# Changing a nanobody against odorant-binding protein 23

The target is odorant-binding protein 23 from Lamiinae, a subfamily of longhorn beetles, and the sequence here may be just one domain of it. The site is a mostly helical surface with adjoining loops, mixing charged and hydrophobic side chains. The binder is a 119-residue nanobody, whose binding loops are CDR1, CDR2 and CDR3.

Target sequence: MFQEFGPKIQSIAGPVHSRCVFRTGIPQYYIDNVINGIFIDEPLIKSYMTCIFKESRLMFENGELNYDLGAYLLPEDIKDEAISNAKYCEVEAKGIKNVQDRLFQMLKCYYGLDPDIFIFF

Starting nanobody: QVQLVESGGGLVQPGGSLRLSCAASGSSISLLVMGWYRQAPGEQRESVASMLINGSTIYADSVKGRFTISRDNAKNTVALQMNSLKPEDTAVYYCHALSRIRGELVLYWGQGTQVTVSS

Structure prediction before any mutation:
């Protein structure tokens, strides 16, 4: 769900979600699992996650995260914690070379640090 | 203040196993992200395995399937079972912990334990 994402994320969530569902063919229940904190290690959800991050421009072509854009999009009340947690999780996942696998583990780490600031659509 | 003490390092032949242990004091490990980093000579310190507060685990590609992180809340310890060891696993292994204090992430480190994989 797109609840409490703030107006900037909310404006991109629908279009980006729709494009990535179309591109990957992912059934909604895979996405719902992650929204509810259930991270099942499957290729389809990893492809979708990668699509979301590239289409929203939160991830560069080389697989690095765009923290400046993230800071711009995030609601002010969670911004500092979210960026700090994401940077920690990037370090924790650094030993994973495949971009899709690394992003999956980063998101799992990020959820585990504070579920209350987790945003996924 | 969290303090971490590693043990269980040593010399082992390729294909062998070791079990590292990290004793934590100053906080319950059930409230911490716990993990293991390693550093070989001339290399940067790298994350090897992590266990999040909810029990989820993360492994580097180089150790996935060979290493297993686990915790024992009663003993306030975290362990790294290291199987099928390779010379490339030779490094000083550091226990680390992450806590949130007043909205900030605080990292804690042990002093390290040497693991040497050699014929």
């Amino acid at each position: 769900m797109f609840q409490e994402f703030g107006p900037k994320i909310q404006s991109i969530a629908g279009p980006v979600h729709s494009r990535c569902v179309f591109r990957t063919g992912i059934p909604q229940y895979y996405i719902d699992n992650v929204i509810n904190g259930i991270f099942i290690d499957e290729p389809l959800i990893k492809s979708y996650m990668t699509c979301i991050f590239k289409e929203s421009r939160l991830m560069f072509e080389n697989g690095e995260l765009n923290y400046d854009l993230g800071a711009y999009l995030l609601p002010e009340d969670i911004k500092d914690e979210a960026i700090s947690n994401a940077k920690y999780c990037e370090v924790e996942a650094k030993g994973i070379k495949n971009v899709q696998d690394r992003l999956f583990q980063m998101l799992k780490c990020y959820y585990g640090l504070d579920p209350d600031i987790f945003i996924f659509f | 203040q969290v303090q971490l003490v590693e043990s269980g390092g040593g010399l082992v032949q390729p294909g062998g196993s070791l079990r590292l242990s990290c004793a934590a004091s100053g906080s319950s490990i059930s409230l911490l992200v716990m993990g293991w980093y390693r550093q070989a000579p001339g290399e940067q310190r790298e994350s090897v395995a992590s266990m999040l507060i909810n029990g989820s685990t993360i492994y580097a590609d180089s150790v996935k399937g060979r290493f297993t992180i686990s915790r024992d809340n009663a003993k306030n310890t975290v362990a790294l079972q290291m199987n099928s060891l390779k010379p490339e696993d030779t490094a000083v292994y550091y226990c680390h912990a992450l806590s949130r204090i007043r909205g900030e992430l605080v990292l804690y480190w042990g002093q390290g334990t040497q693991v040497t994989v050699s014929s």

Every structure and effect here is computed by comparing predicted interfaces, and none is measured. Residues are numbered sequentially along each chain, without an antibody numbering scheme. Each mutant is made from, and compared with, the best nanobody so far, called the parent sequence.

## 1. L52H

Q: Is L52H predicted to be beneficial, detrimental or neutral?

A: Detrimental. In the parent sequence, L52 of CDR2 rests against target C109. With histidine there, the model cannot place the nanobody reliably. A polar ring probably suits this hydrophobic contact less well than leucine does, and L52 stays.

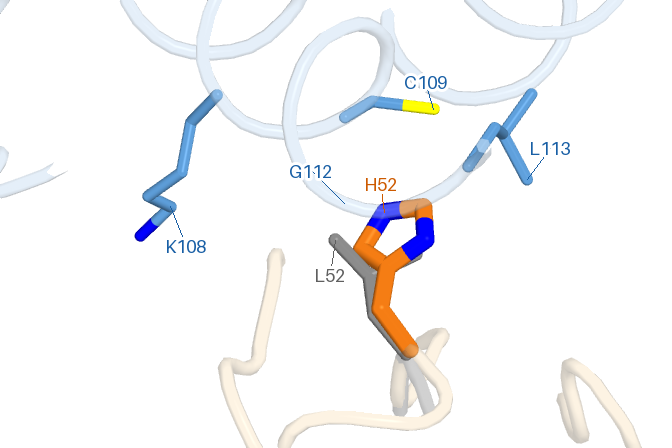
L52H is laid onto the parent's pose near target K108, C109, G112 and L113, with the old side chain gray, the new one orange and the target's residues blue. Throughout, dashed lines are the polar contacts of just the one model drawn; some don't hold up in repeat predictions, and the text doesn't count them.

## 2. I58M and R100K

Q: With I58M and R100K, is the nanobody expected to bind more tightly or more loosely?

A: More tightly, in the prediction. In CDR2, I58 only grazes the target, whereas the longer, flexible M58 settles against target E92, A93, I96 and Q105. In CDR3, R100 forms a salt bridge with target E81 and a hydrogen bond to N85. K100 gives up that hydrogen bond but keeps the bridge, adds another to target D114, and hydrogen-bonds to the backbone of L113. Nanobody S56 loosens its contact with target K108.

Fuller packing and better charge pairing could each help, but their shares cannot be separated. Both changes enter the parent sequence.

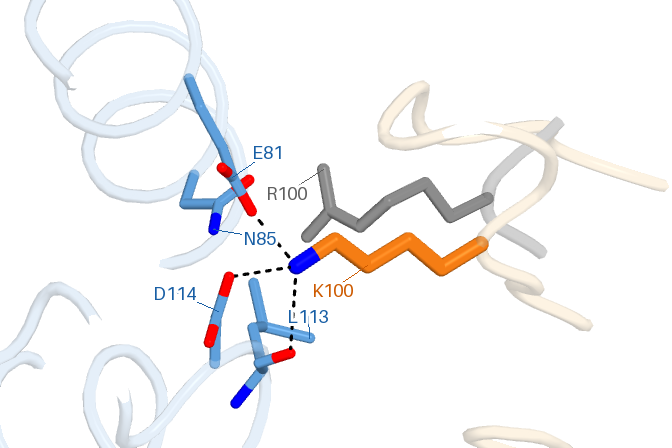
R100K is shown with target E81, N85, L113 and D114.

## 3. S56N

Q: Is predicted binding lower or higher after S56N?

A: Lower. Serine and asparagine at this CDR2 position both just brush target K108. Elsewhere, nanobody S47 gains a hydrogen bond to target E92, while K100 loses its bond to the backbone of target L113. These small shifts do not clearly explain the decline. S56 is kept.

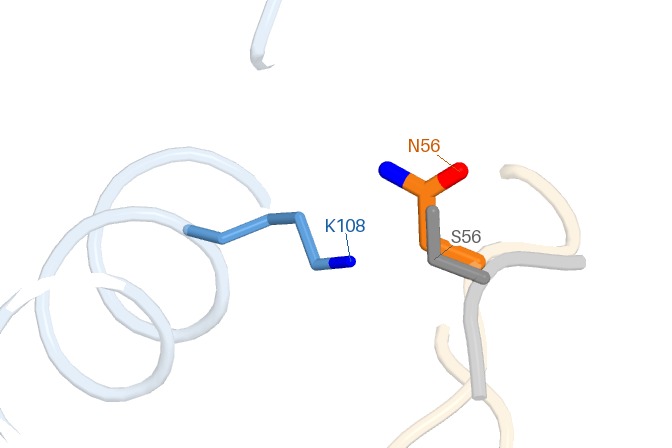
S56N is shown beside target K108.

## 4. S30N and L52H

Q: What do S30N and L52H together do to modelled binding?

A: They impair it severely, and no dependable pose emerges. S30, in CDR1, has no lasting contact with the target, while L52 lies against target C109. The histidine is the likelier cause, given mutant 1, though this pair alone cannot show it. Neither change is kept.

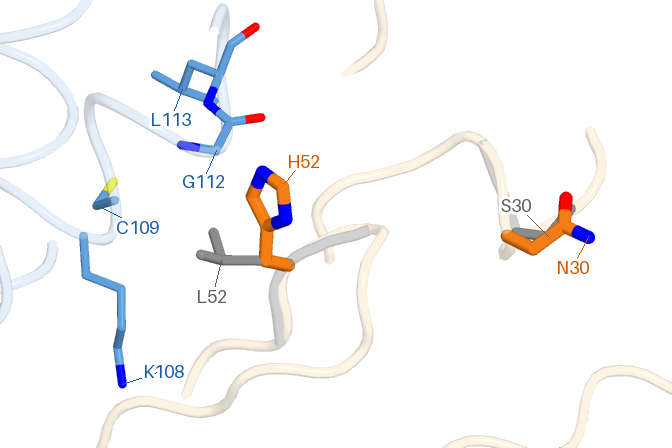
The S30N and L52H mutant is laid onto the parent's pose, with target K108, C109, G112 and L113 drawn.

## 5. L107E

Q: Which label fits the prediction for L107E: beneficial, detrimental or neutral?

A: Strongly detrimental. This CDR3 leucine touches target Y88 in the starting design but has no stable contact in the current parent sequence, so lost contacts do not explain why the mutant's placement becomes uncertain. Glutamate may disturb the loop, or bring unwelcome negative charge toward a site that already has acidic residues. L107 stays.

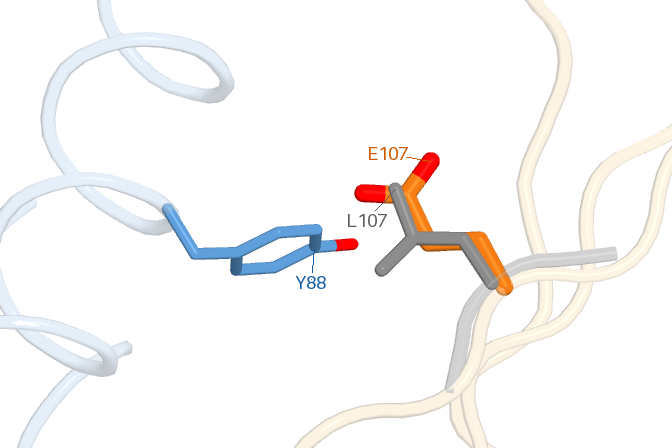
L107E is shown with target Y88.

## 6. L52H

Q: Does L52H alone, on the current parent sequence, make predicted binding tighter or looser?

A: Much looser. The leucine's contact with target C109 again gives way to a complex the model cannot settle. Histidine is therefore enough to produce a large loss like that of mutant 4, without S30N. The change is rejected.

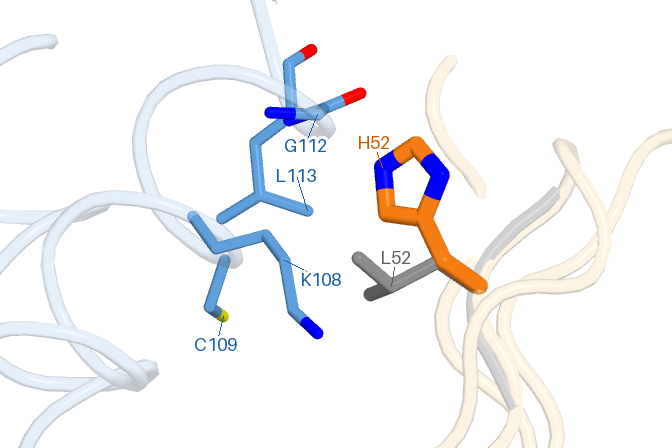
L52H is laid onto the parent's pose beside target K108, C109, G112 and L113.

## 7. L105A

Q: Is computed binding lower or higher after L105A?

A: Neither; it is essentially the same. L105 in CDR3 leans on target Y88, and the shorter alanine no longer holds that contact. Nanobody K100 also shifts, gaining a hydrogen bond to target N85 while losing its links to L113 and D114. The leucine's contact seems dispensable, perhaps because nanobody H96 and L98 also meet Y88. With no gain, the parent sequence keeps L105.

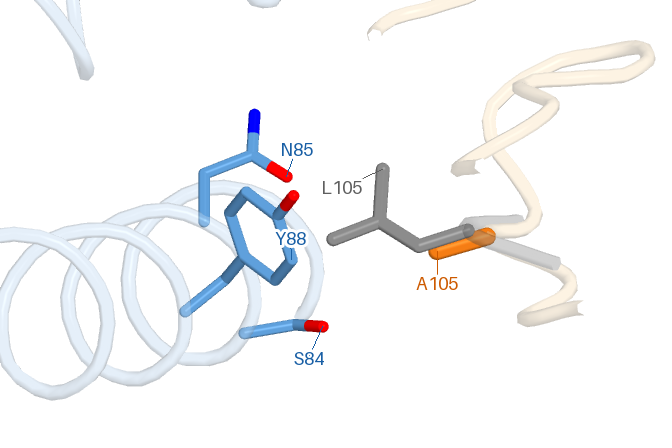
L105A is shown with target S84, N85 and Y88.

## 8. S56N and L107E

Q: How does combining S56N with L107E affect predicted binding?

A: It impairs binding greatly, leaving no trustworthy pose. In the parent sequence, S56 only skims target K108 and L107 has no firm contact, so the contacts say little. Each change is unfavorable alone, and L107E by itself gives a large loss. Both are discarded.

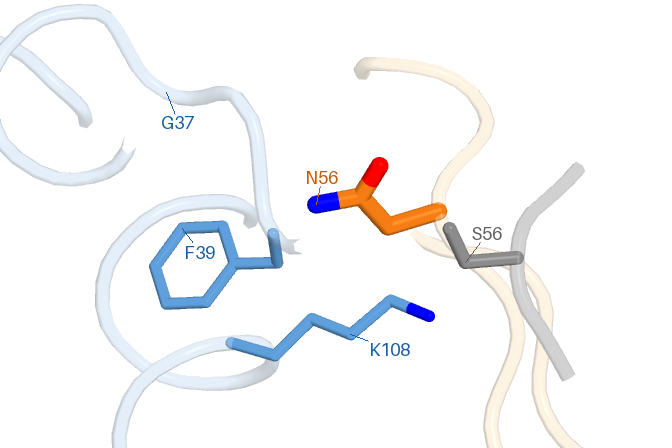
S56N is shown with target G37, F39 and K108.

## 9. K100N

Q: In the model, is K100N beneficial, detrimental or neutral?

A: Highly detrimental. K100 forms salt bridges with target E81 and D114 and a hydrogen bond to the backbone of L113. With asparagine, shorter and uncharged, no convincing complex is found. Since arginine also pairs with E81, the position appears to need a long, positively charged side chain. K100 remains.

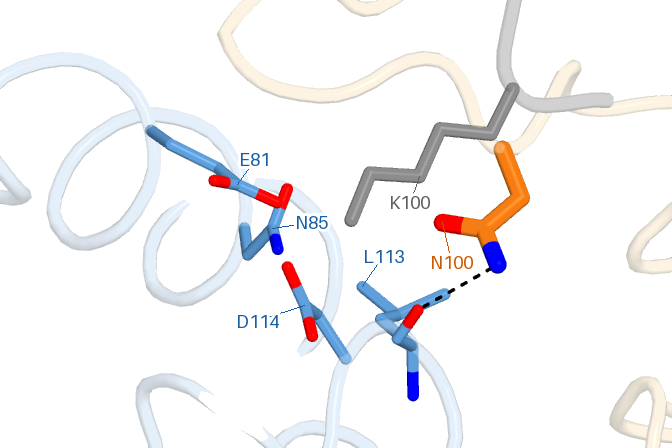
K100N is shown with target E81, N85, L113 and D114.

## 10. H96N

Q: Is the H96N mutant expected to bind more tightly or more loosely than the parent sequence?

A: Far more loosely, by the prediction. H96 in CDR3 hydrogen-bonds to target Y88, and without it the nanobody's position is uncertain. Asparagine can form hydrogen bonds too, so polarity alone seems insufficient; the reach and shape of the histidine ring probably matter. H96 is retained.

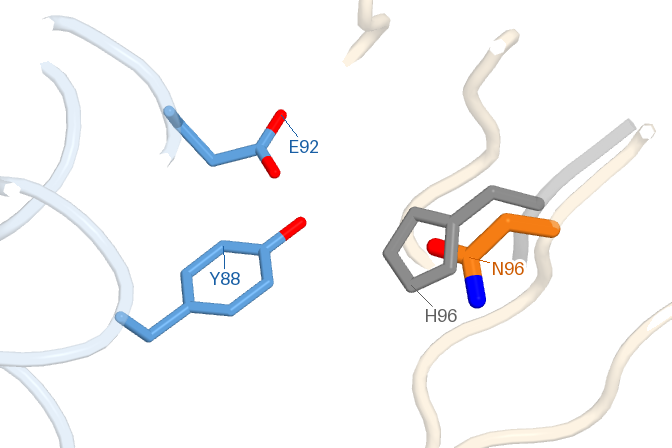
H96N is shown with target Y88 and E92.

## 11. S50R

Q: Does S50R leave predicted binding lower or higher?

A: Much lower. S50 in CDR2 hydrogen-bonds to target E92, which nanobody Y37, S47 and M58 also contact. Arginine could in principle pair with a glutamate, but the mutant has no reliable pose. The likely reason is that so large a side chain does not fit this crowded spot. S50 stays.

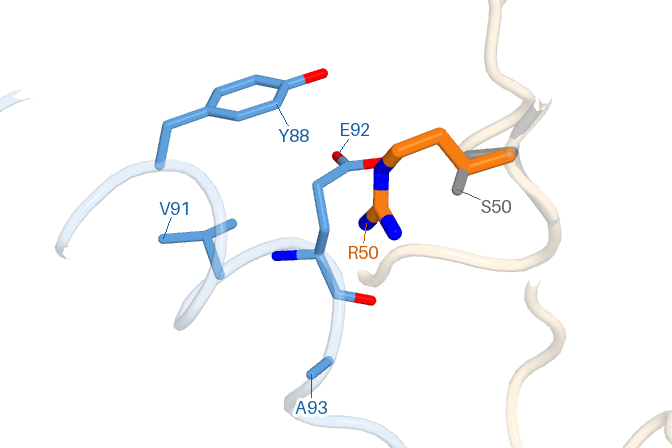
S50R is laid onto the parent's pose near target Y88, V91, E92 and A93.

## 12. L52D

Q: What does L52D do to computed binding?

A: It impairs it sharply. Leucine's contact with target C109 is replaced by no well-defined arrangement at all. Aspartate would be costly to bury against a cysteine, even with target K108 nearby. Together with the histidine results, this suggests that position 52 needs a hydrophobic side chain. Leucine is kept.

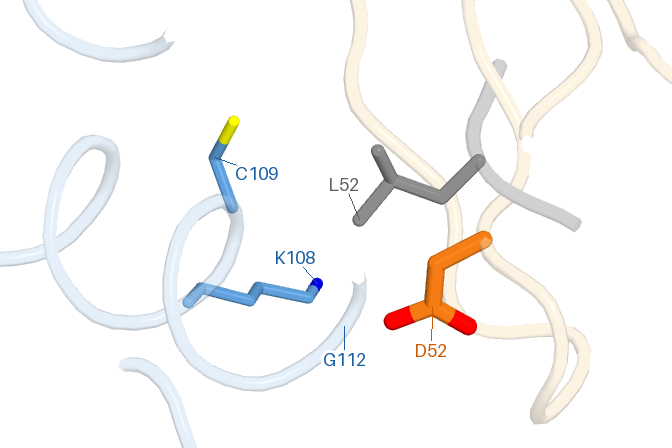
L52D is shown with target K108, C109 and G112.

## 13. S50F and H96Y

Q: Are S50F and H96Y together predicted to be beneficial, detrimental or neutral?

A: Very detrimental, and the model cannot dock the mutant with confidence. Phenylalanine cannot make the S50 side chain's hydrogen bond to target E92, and tyrosine is bulkier than the H96 that bonds to target Y88. Crowding is plausible, but neither change is tested alone, so the loss cannot be assigned. Neither is carried forward.

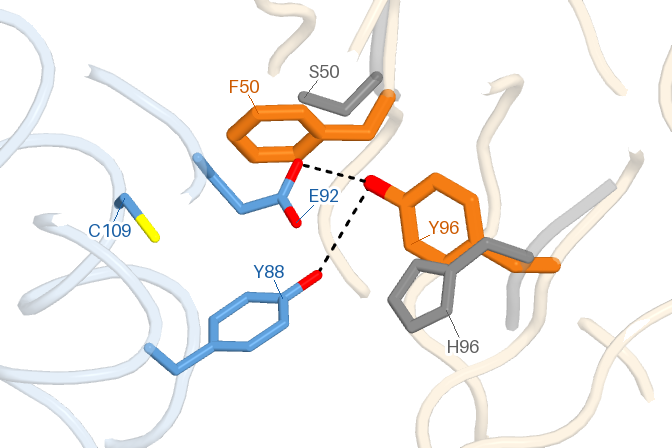
S50F and H96Y are shown with target Y88, E92 and C109.

## 14. T57L and K100N

Q: Do T57L and K100N make modelled binding tighter or looser?

A: Far looser, with no settled pose. T57 in CDR2 makes only glancing contact with target Q105 and K108, whereas K100 pairs with target E81 and D114. K100N alone already causes a large loss, so little can be said of T57L except that it does not rescue it. The parent sequence is unchanged.

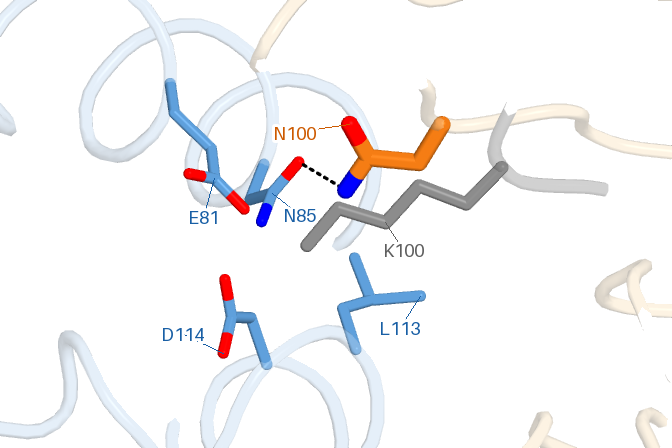
K100N is shown beside target E81, N85, L113 and D114.

## 15. G103D

Q: Is predicted binding lower or higher after G103D?

A: Much lower. G103 in CDR3 hardly meets target E81. Aspartate presses against it, putting like charges close together, and nanobody K100 loses its hydrogen bond to the backbone of target L113. Repulsion probably outweighs the added contact, and losing glycine's flexibility may also strain the loop. G103 stays.

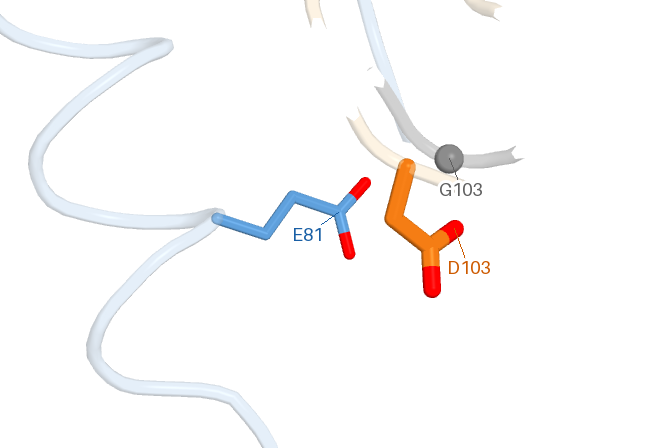
G103D is shown beside target E81.

## 16. I29S

Q: What does I29S do to modelled binding?

A: It enhances it greatly. Neither isoleucine nor serine at this CDR1 position holds a contact with the target, but new packing appears elsewhere: nanobody L32 against target L113, V33 against Y88, and L52 against G112. The effect seems indirect, with the smaller, polar residue perhaps letting CDR1 sit closer to the target. I29S enters the parent sequence.

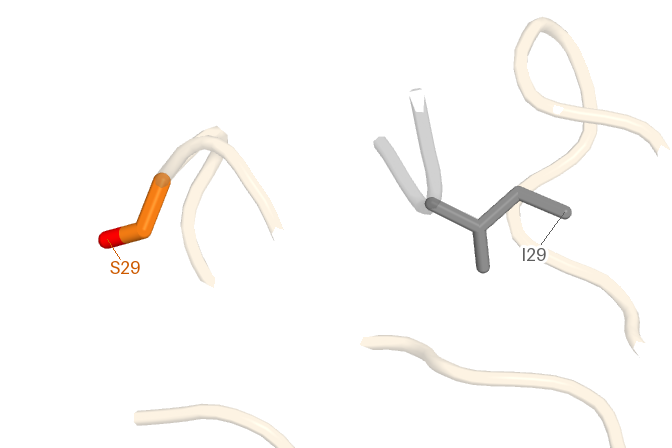
I29S is shown with the old nanobody laid onto the new pose, and no target residue is close enough to be drawn.

## The best design and what the target wants

The best design carries I29S, I58M and R100K. Its interface is modelled with confidence, and its predicted binding is far better than the starting nanobody's.

Final nanobody: QVQLVESGGGLVQPGGSLRLSCAASGSSSSLLVMGWYRQAPGEQRESVASMLINGSTMYADSVKGRFTISRDNAKNTVALQMNSLKPEDTAVYYCHALSKIRGELVLYWGQGTQVTVSS

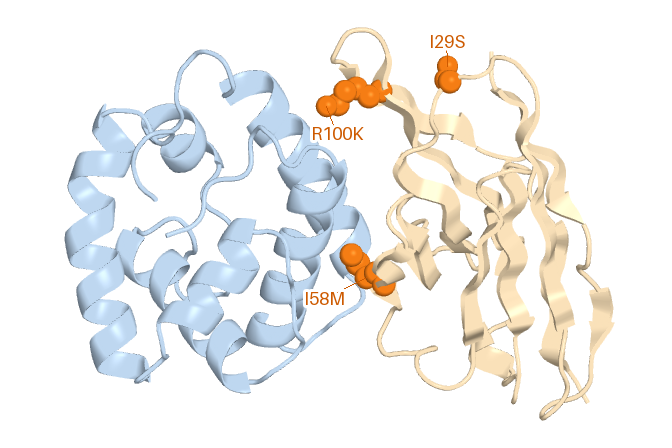
The whole final complex is shown with the target pale blue, the nanobody pale orange and the side chains that differ from the start as orange spheres.

The predictions favor a long, positive side chain at nanobody position 100, facing target E81 and D114. They favor histidine at 96 against target Y88, a small hydrogen-bonding residue at 50 toward target E92, and hydrophobic leucine at 52 against target C109 and G112. Methionine at 58 packs well, though its benefit is seen only together with R100K. Serine at 29 appears to help L32 and V33 reach the target.

Nanobody L98 adds packing on target Y88 and L113, while framework residues Y37, S47, A60 and D61 meet the target from V91 to K97; none of these is tested by a change. L105 can shrink to alanine with little predicted effect.

The predictions disfavor histidine or aspartate at 52, bulk at 50, asparagine at 56, 96 or 100, and negative charge at 103 or 107. Positions with little or no direct contact still deserve care, since changes there can move predicted binding a long way in either direction.